Mutating a minibinder against a DUF934 protein

The target is a DUF934 domain-containing protein from Rhodocyclales.

Target sequence: MAPLIDQHGLVRSDPWRCIGSAEELDEACKADNQHLILSVSLWQAYGQRLRERDHSVGVWLGPEDEPEQLAPVLASLPIIAVQFTTFTDGRGYSLGRILRERMGYAGEMRAVGDILRDQIYLLHKCGFSSFALRADQSPEEAVAALKDFSWSPLVGRQTGN

Starting binder sequence: SRFYLINSIYNIKTKEEVEKLLEELKKEIKKAKKEGDDDYFYAATLFFIILFRRHKPILEKKFKERSEEVEKLLEER

Co-folded model of the target and the binder:
């Protein structure tokens, strides 16, 4: 089970489920999952209809997705996940910075995929507010790493003082 | 390449080797920033952070200086 970290430490309960295919969407709806993070293509096809049916709907972006596609609905998205295919890929940081700083996204921004505890500091500086680490990462070491250089809350109330 | 940098980080044994690679990475970060290569800028910055944090005992007093350098590089964009 992959650890999920935010500014307060280890997240005990996470309602969000990432959905990458129509088959996964159907399964999630049958299971009555109310909190769905859809790939861009699934969000384009089903996102509005799910929100009209009282689901909470977020979007996840891969490294090649263009964040400007979200501009018309950005203020209404409760969560955006950004996928890192490898921990050495710089594109996810750029996406996060664009969403947070250029486009003004104010909701939860989650780093997912190949995420190591070593990345938490830089992710935070790029505007990420939660971190879904690889399953092989120690939750205790990840929380300690966050506290080691987390000088301010992540929720957008303070710059990097 | 990024593969080269990963191997270098894990093979470093002395303070001189750590400091030399930190200075090389800082040059790469500044070059990437000037050229507008944001993807490489963040990749190189990540390696800079990993390098000085994983060698914290060797760096001792310089650790804080390197942390402050990262903050400045990120703020200048």
């Amino acid at each position: 089970m992959a650890p999920l970290i935010d500014q307060h430490g280890l997240v005990r309960s996470d309602p969000w489920r990432c959905i990458g295919s129509a088959e996964e969407l159907d399964e999630a709806c049958k299971a009555d999952n109310q909190h769905l993070i859809l790939s861009v293509s699934l969000w384009q096809a089903y996102g509005q209809r799910l929100r009209e049916r009282d689901h909470s709907v977020g979007v996840w972006l891969g490294p090649e997705d263009e964040p400007e596609q979200l501009a018309p609905v950005l203020a209404s998205l409760p969560i955006i996940a950004v996928q890192f295919t490898t921990f050495t890929d710089g594109r996810g940081y750029s996406l996060g910075r664009i969403l947070r700083e250029r486009m003004g996204y104010a909701g939860e921004m989650r780093a997912v995929g190949d995420i190591l505890r070593d990345q938490i500091y830089l992710l935070h500086k790029c505007g990420f507010s939660s971190f879904a680490l690889r399953a092989d990462q120690s939750p205790e070491e990840a929380v300690a790493a966050l506290k080691d250089f987390s000088w301010s809350p992540l929720v957008g109330r303070q710059t990097g003082n | 390449s990024r593969f080269y940098l990963i191997n270098s980080i894990y093979n470093i044994k002395t303070k001189e080797e750590v400091e030399k690679l930190l200075e090389e990475l800082k040059k790469e970060i500044k070059k990437a920033k000037k050229e507008g290569d944001d993807d490489y800028f963040y990749a190189a910055t990540l390696f800079f952070i990993i390098l000085f944090r994983r060698h914290k005992p060797i760096l001792e007093k310089k650790f804080k200086e390197r942390s402050e350098e990262v903050e400045k590089l990120l703020e200048e964009r």

Every structure and binding outcome here comes from computation rather than measurement.

1. Problem: What happens when the starting binder, the first baseline, takes Asp39→Gln in helix 3 and Arg77→Asp at its tail?

Solution: Computed binding stays about level, and the baseline is unchanged. Gln39 only grazes target Arg91, against which Asp39 rests. Asp77 gives up the arginine's salt bridge to target Glu101, but also ends its closeness to the positive target Arg97, so these effects may offset each other.

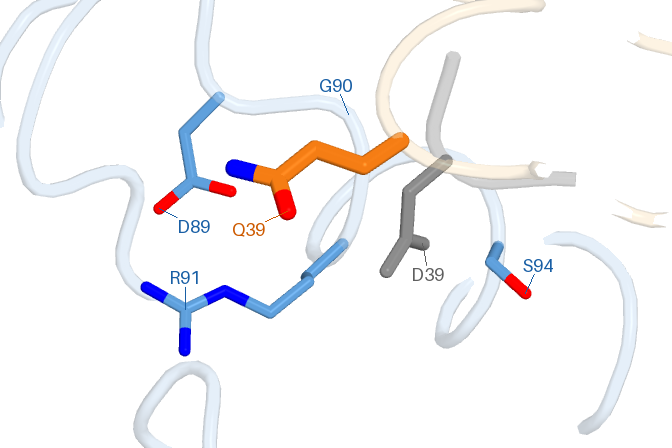
Asp39→Gln near target Asp89, Gly90 and Arg91, with the old side chain gray, the new one orange and target residues blue. Only one of the repeated predictions is pictured each time, with dashes for its possible hydrogen bonds; the text counts only contacts that most of the models share.

2. Problem: How does the binder fare with Tyr42→His in helix 3 and Val70→Arg in helix 4?

Solution: It is predicted to bind far more weakly, with no reliable placement on the target. In the baseline, Tyr42 nestles among target Tyr93, Ser94, Leu122 and Cys126 and hydrogen-bonds to target Arg97, whereas Val70 merely brushes target Tyr121. Losing the tyrosine is the likelier cause, though the pairing leaves this open. Neither mutation is kept.

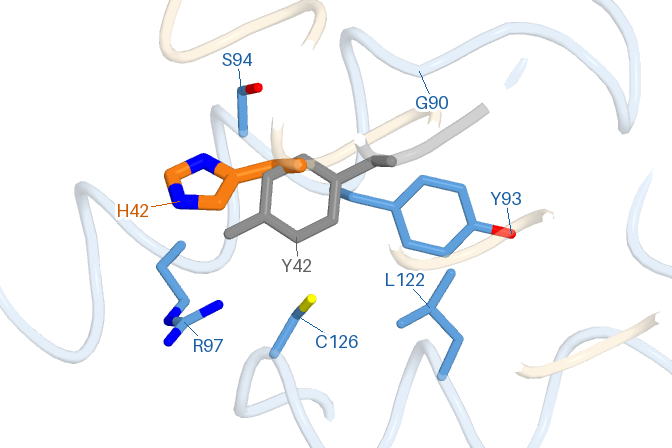
Tyr42→His, overlaid on the baseline pose, among target Tyr93, Arg97, Leu122 and Cys126.

3. Problem: What comes of Phe52→Leu in binder helix 3 together with Arg66→Ala in helix 4?

Solution: Computed binding goes up, and both mutations enter the baseline. Neither original residue touches the target steadily, nor does Ala66. Leu52, however, meets target Trp151, as binder Ile49, Arg53 and Phe63 now do too. The smaller leucine may make room for the tryptophan ring, although its effect is not isolated.

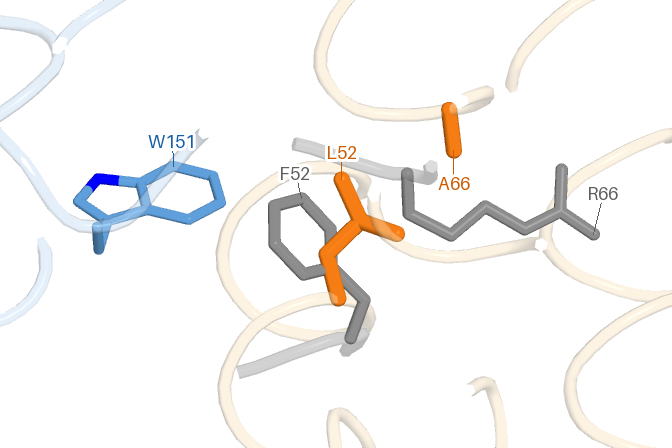
Phe52→Leu and Arg66→Ala, shown with target Trp151.

4. Problem: What is the effect of Tyr42→Glu and Arg53→Phe, both in binder helix 3?

Solution: The pair is expected to hurt greatly and is dropped. No dependable bound arrangement emerges. Glutamate puts a charge where the aromatic ring sits, while phenylalanine cannot reproduce Arg53's salt bridges to target Asp118 and Asp148. Either mutation could contribute.

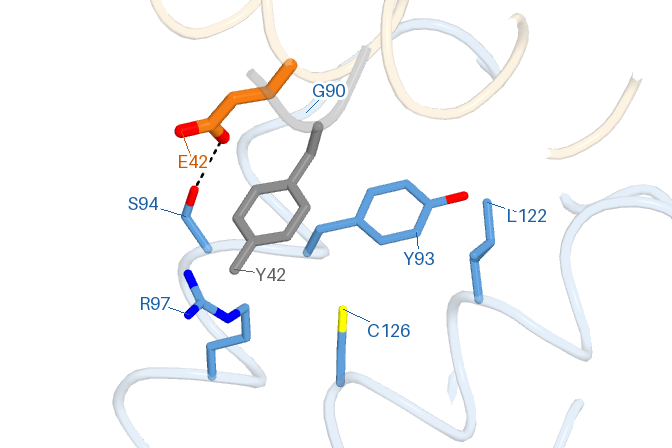
Tyr42→Glu beside target Tyr93, Ser94, Arg97 and Cys126.

5. Problem: Does Ile50→Arg, alone in binder helix 3, help or hurt?

Solution: Computed binding goes down sharply, so the baseline stands. Ile50 lies against target Asp118. Arginine keeps that contact, adds a salt bridge there and reaches target Phe87, while binder Arg53 leaves target Trp151. These contacts do not explain so large a drop. Perhaps confining a long, charged side chain here costs more than the bridge repays.

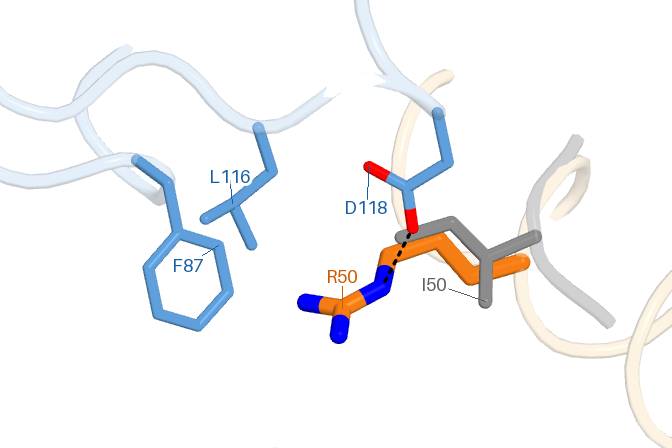
Ile50→Arg with target Phe87, Leu116 and Asp118.

6. Problem: What if the binder carries Tyr42→Ile in helix 3 and Leu74→Val in helix 4?

Solution: Much weaker binding is predicted, and neither is retained. Of the tyrosine's target partners, Ile42 keeps only Tyr93. Val74 touches target Tyr121 and Lys125, in place of Leu74's contact with target Leu122 and its backbone hydrogen bond to target Arg97. The whole binder shifts, suggesting that hydrophobic character is insufficient without a matching shape.

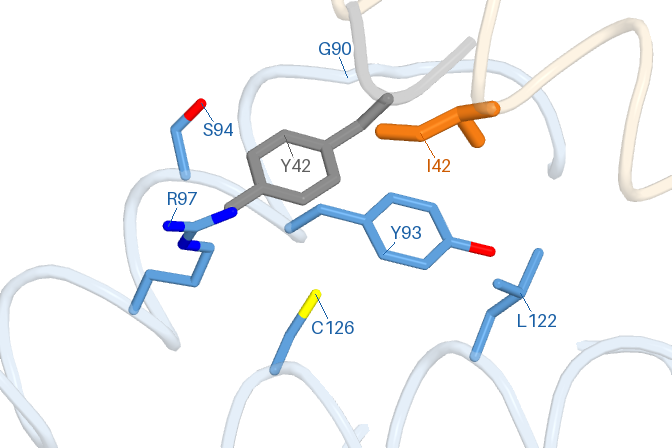
Tyr42→Ile amid target Gly90, Tyr93, Arg97 and Cys126.

7. Problem: How do Glu68→Leu and Leu74→Glu, both in binder helix 4, turn out?

Solution: They are expected to hurt badly, and the baseline stays. The model cannot place this variant with any certainty. Glu68 has no lasting target contact to lose, so suspicion falls on Glu74, which would bring a carboxylate against the nonpolar target Leu122.

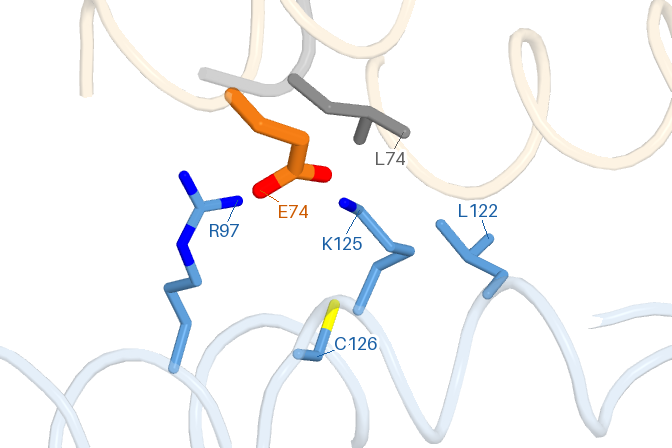
Leu74→Glu, overlaid on the baseline pose, near target Arg97, Leu122 and Lys125.

8. Problem: What follows from Asp39→Ser and Ile49→Ala in binder helix 3?

Solution: Computed binding goes down, and the pair is set aside. Ser39 still touches target Gly90 but lets go of target Arg91. Ala49 loses the isoleucine's hold on target Tyr121, Leu122 and Trp151. A methyl group is probably too short to cover that hydrophobic patch, though the serine may share the blame.

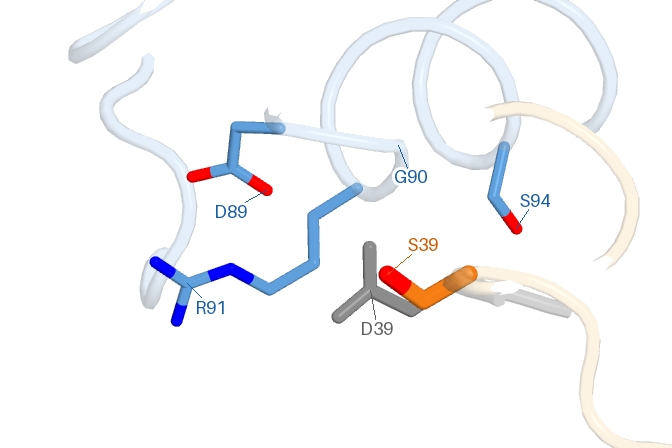
Asp39→Ser next to target Asp89, Gly90 and Arg91.

9. Problem: Where do Phe48→Asn in helix 3 and Glu75→Asp in helix 4 leave the binder?

Solution: It is predicted to bind more tightly and becomes the baseline. Glu75 only skims target Arg97, whereas Asp75 forms a salt bridge with target Lys125. Position 48 makes no steady target contact before or after. The shorter acid may position its charge better, but an indirect effect of Asn48 cannot be excluded.

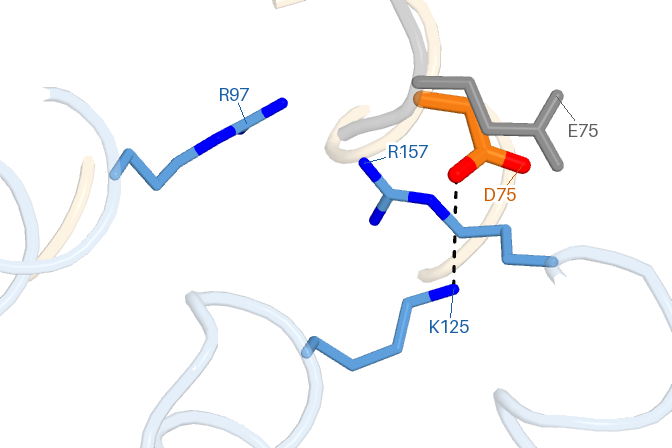
Glu75→Asp with target Arg97, Lys125 and Arg157.

10. Problem: What does Leu74→Gln in binder helix 4 do by itself?

Solution: Computed binding falls steeply, so leucine stays. Gln74 still meets target Leu122, but the backbone hydrogen bond to target Arg97 disappears. Farther away, binder Arg2 and Ile6 lose target Thr88 and Phe87, respectively. A polar amide seems to suit this spot poorly, perhaps altering how the whole binder sits.

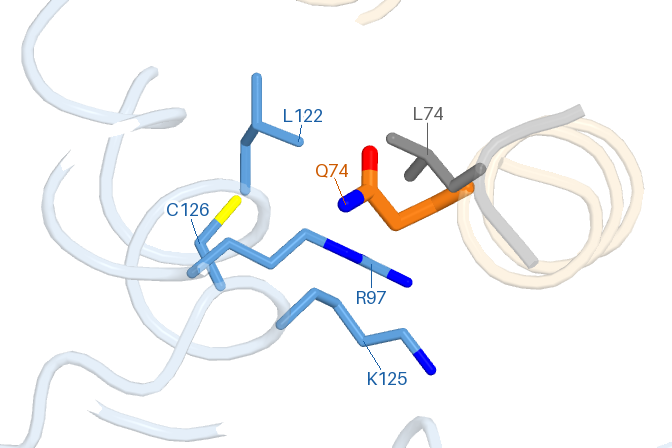
Leu74→Gln beside target Arg97, Leu122 and Cys126.

11. Problem: How does the binder respond to Tyr42→Phe and Ile50→Thr in helix 3?

Solution: It is predicted to bind much more weakly, and both are discarded. Lacking the hydroxyl, Phe42 keeps much of the ring's packing but loses the hydrogen bond to target Arg97 and contact with target Gly90 and Leu122. Thr50 still touches target Asp118. The hydroxyl may matter, but so may the smaller, more polar side chain at 50.

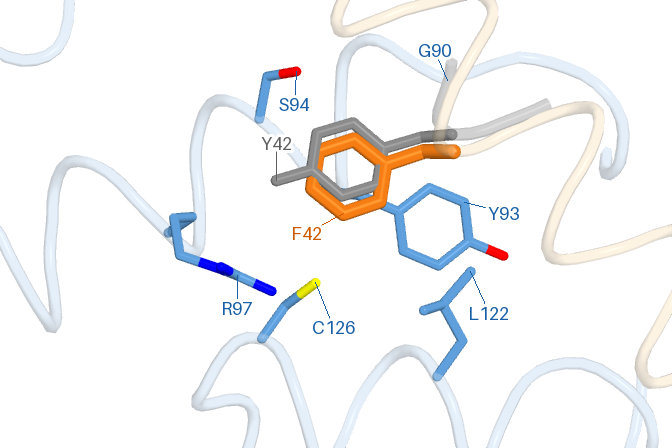
Tyr42→Phe among target Gly90, Tyr93, Arg97 and Leu122.

12. Problem: What results from Ile49→Ala in binder helix 3 with Glu71→Asp in helix 4?

Solution: A large loss of binding is predicted, with no trustworthy docked position, and the baseline holds. Ile49 normally rests on target Tyr121 and Leu122, while Glu71 hydrogen-bonds to that tyrosine and touches target Trp151. Shortening both plausibly leaves the tyrosine poorly supported.

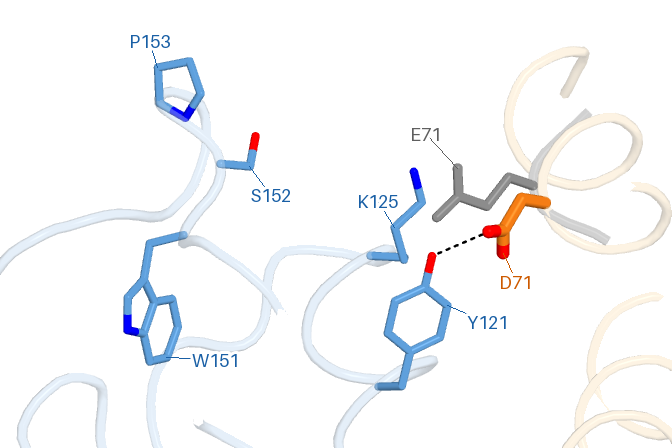
Glu71→Asp near target Tyr121, Lys125 and Trp151.

13. Problem: What do Asp38→Gly and Tyr42→Gly do in binder helix 3?

Solution: They are expected to hurt severely and are not carried forward. The complex cannot be modelled convincingly. Asp38 has only glancing contact with target Gly90 and Ser94, but glycine at 42 removes the entire ring and its hydrogen bond to target Arg97. Flexible glycines may also destabilize the helix.

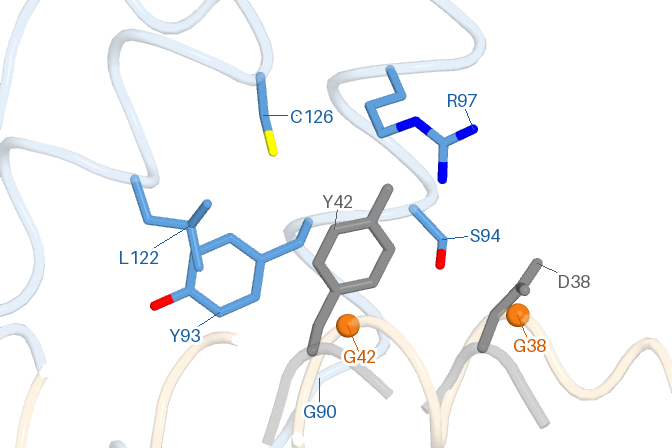
Tyr42→Gly and Asp38→Gly with target Gly90, Tyr93, Ser94 and Arg97.

14. Problem: How do Ala43→Met and Arg53→Met in binder helix 3 compare with the baseline?

Solution: Computed binding hardly moves, and the baseline remains. Met43 settles against target Thr88, which alanine scarcely reaches. Met53 trades contact with target Ala145 and a salt bridge to target Asp148 for packing against target Phe149. Either the bridge is dispensable or the new packing compensates for it.

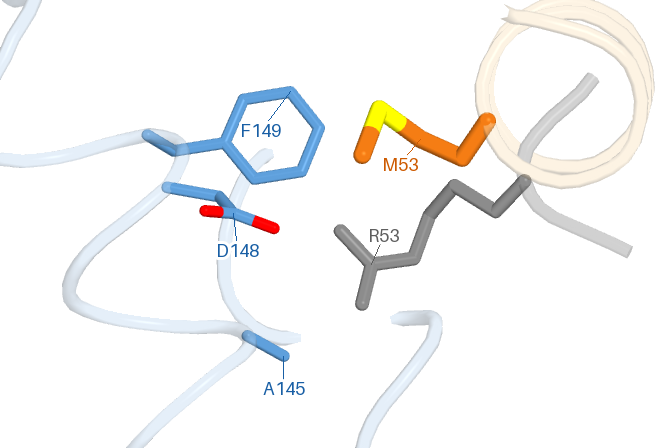
Arg53→Met beside target Ala145, Asp148 and Phe149.

15. Problem: What is the outcome of Thr45→Tyr in binder helix 3?

Solution: The variant is predicted to bind more weakly, so threonine is retained. Both side chains touch target Leu122, but with tyrosine present, binder Ile49 loses that leucine and binder Leu74 loses its backbone hydrogen bond to target Arg97. The bulky ring may crowd its neighbours.

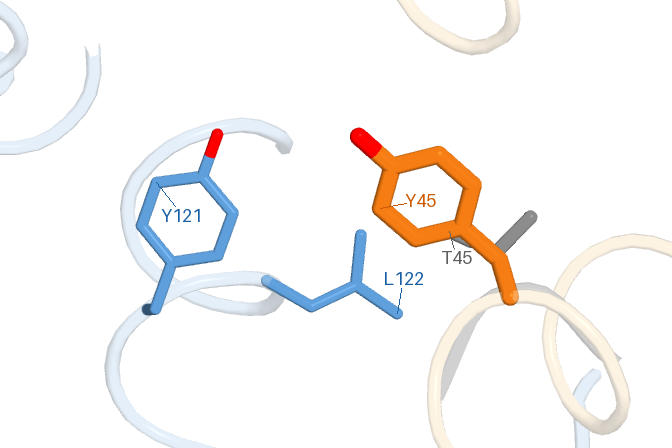
Thr45→Tyr with target Tyr121 and Leu122.

16. Problem: What happens with Ile6→Leu in binder helix 1?

Solution: This mutation is expected to help, and it joins the baseline. Both isomers lie against target Phe87, and leucine's branching may fit the ring better. Binder Arg53 also gains packing and a salt bridge with target Asp118. That bridge appears in trials 10 and 15 as well, so it does not guarantee a gain.

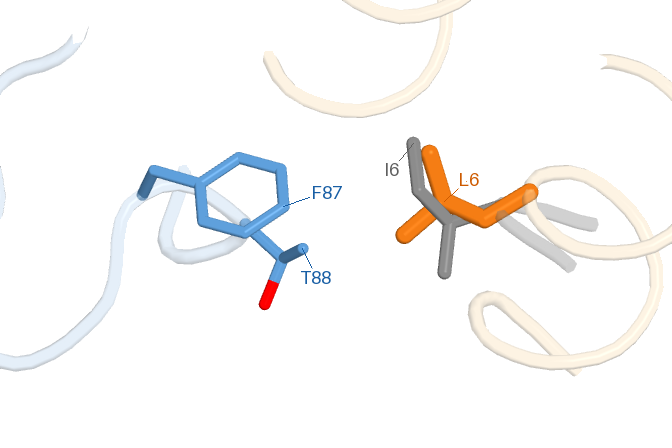
Ile6→Leu next to target Phe87 and Thr88.

17. Problem: How does Ile9→Ala in helix 1 affect the binder?

Solution: Computed binding goes down a long way, and the mutation is dropped. Neither residue contacts the target consistently. Elsewhere, binder Tyr10 gains a hydrogen bond to target Asp118, binder Arg53 stops packing against that aspartate, and binder Arg54 nears the like-charged target Arg117. The effect appears indirect: Ile9 may brace the binder's own helices.

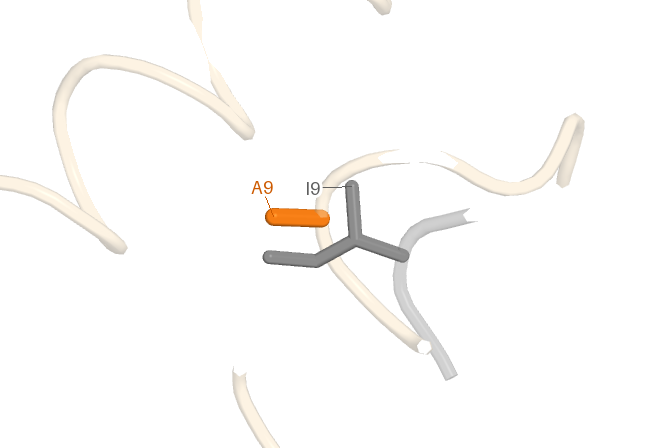
Ile9→Ala, with no target residue near enough to be drawn.

The best design overall comes from trial 16. It carries Ile6→Leu, Phe48→Asn, Phe52→Leu, Arg66→Ala and Glu75→Asp, has a confidently modelled interface, and is predicted to bind far more tightly than the starting binder.

Final binder sequence: SRFYLLNSIYNIKTKEEVEKLLEELKKEIKKAKKEGDDDYFYAATLFNIILLRRHKPILEKKFKEASEEVEKLLDER

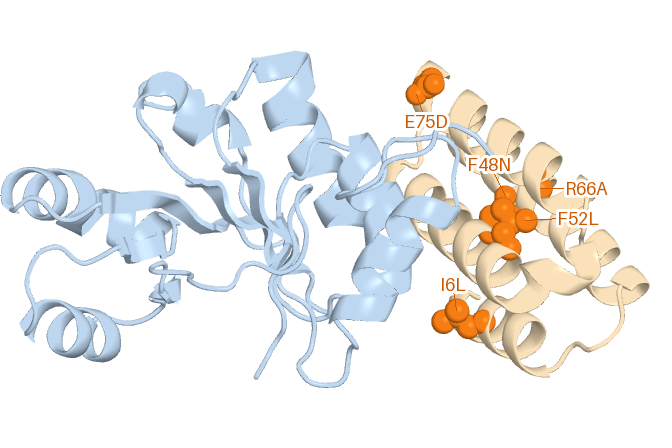
The final complex, with the target pale blue, the binder pale orange and side chains that differ from the start as orange spheres.

What does this target want from a binder? The predictions favor a closely fitted, largely hydrophobic face on helices 3 and 4. Binder Tyr42 supplies a ring against target Tyr93, Leu122 and Cys126 and a hydrogen bond to target Arg97. Every variant lacking it fares far worse, although each carries another mutation too. Leucine is favored at binder position 74, beside target Leu122. Isoleucine is favored at 49, against target Tyr121, and at 50, even though it faces the acidic target Asp118. Binder position 45 prefers compact threonine to tyrosine, and position 6 prefers leucine to isoleucine against target Phe87.

Around this core, the best design pairs binder Glu71 and Asp75 with target Lys125, and binder Arg53 with target Asp118 and Asp148, though that arginine appears replaceable when Met43 accompanies Met53. The predictions argue against polar side chains at binder position 74, arginine at 50, a bulky ring at 45 and probably alanine at 49. They also favor keeping binder Ile9, a reminder that a residue can matter without touching the target.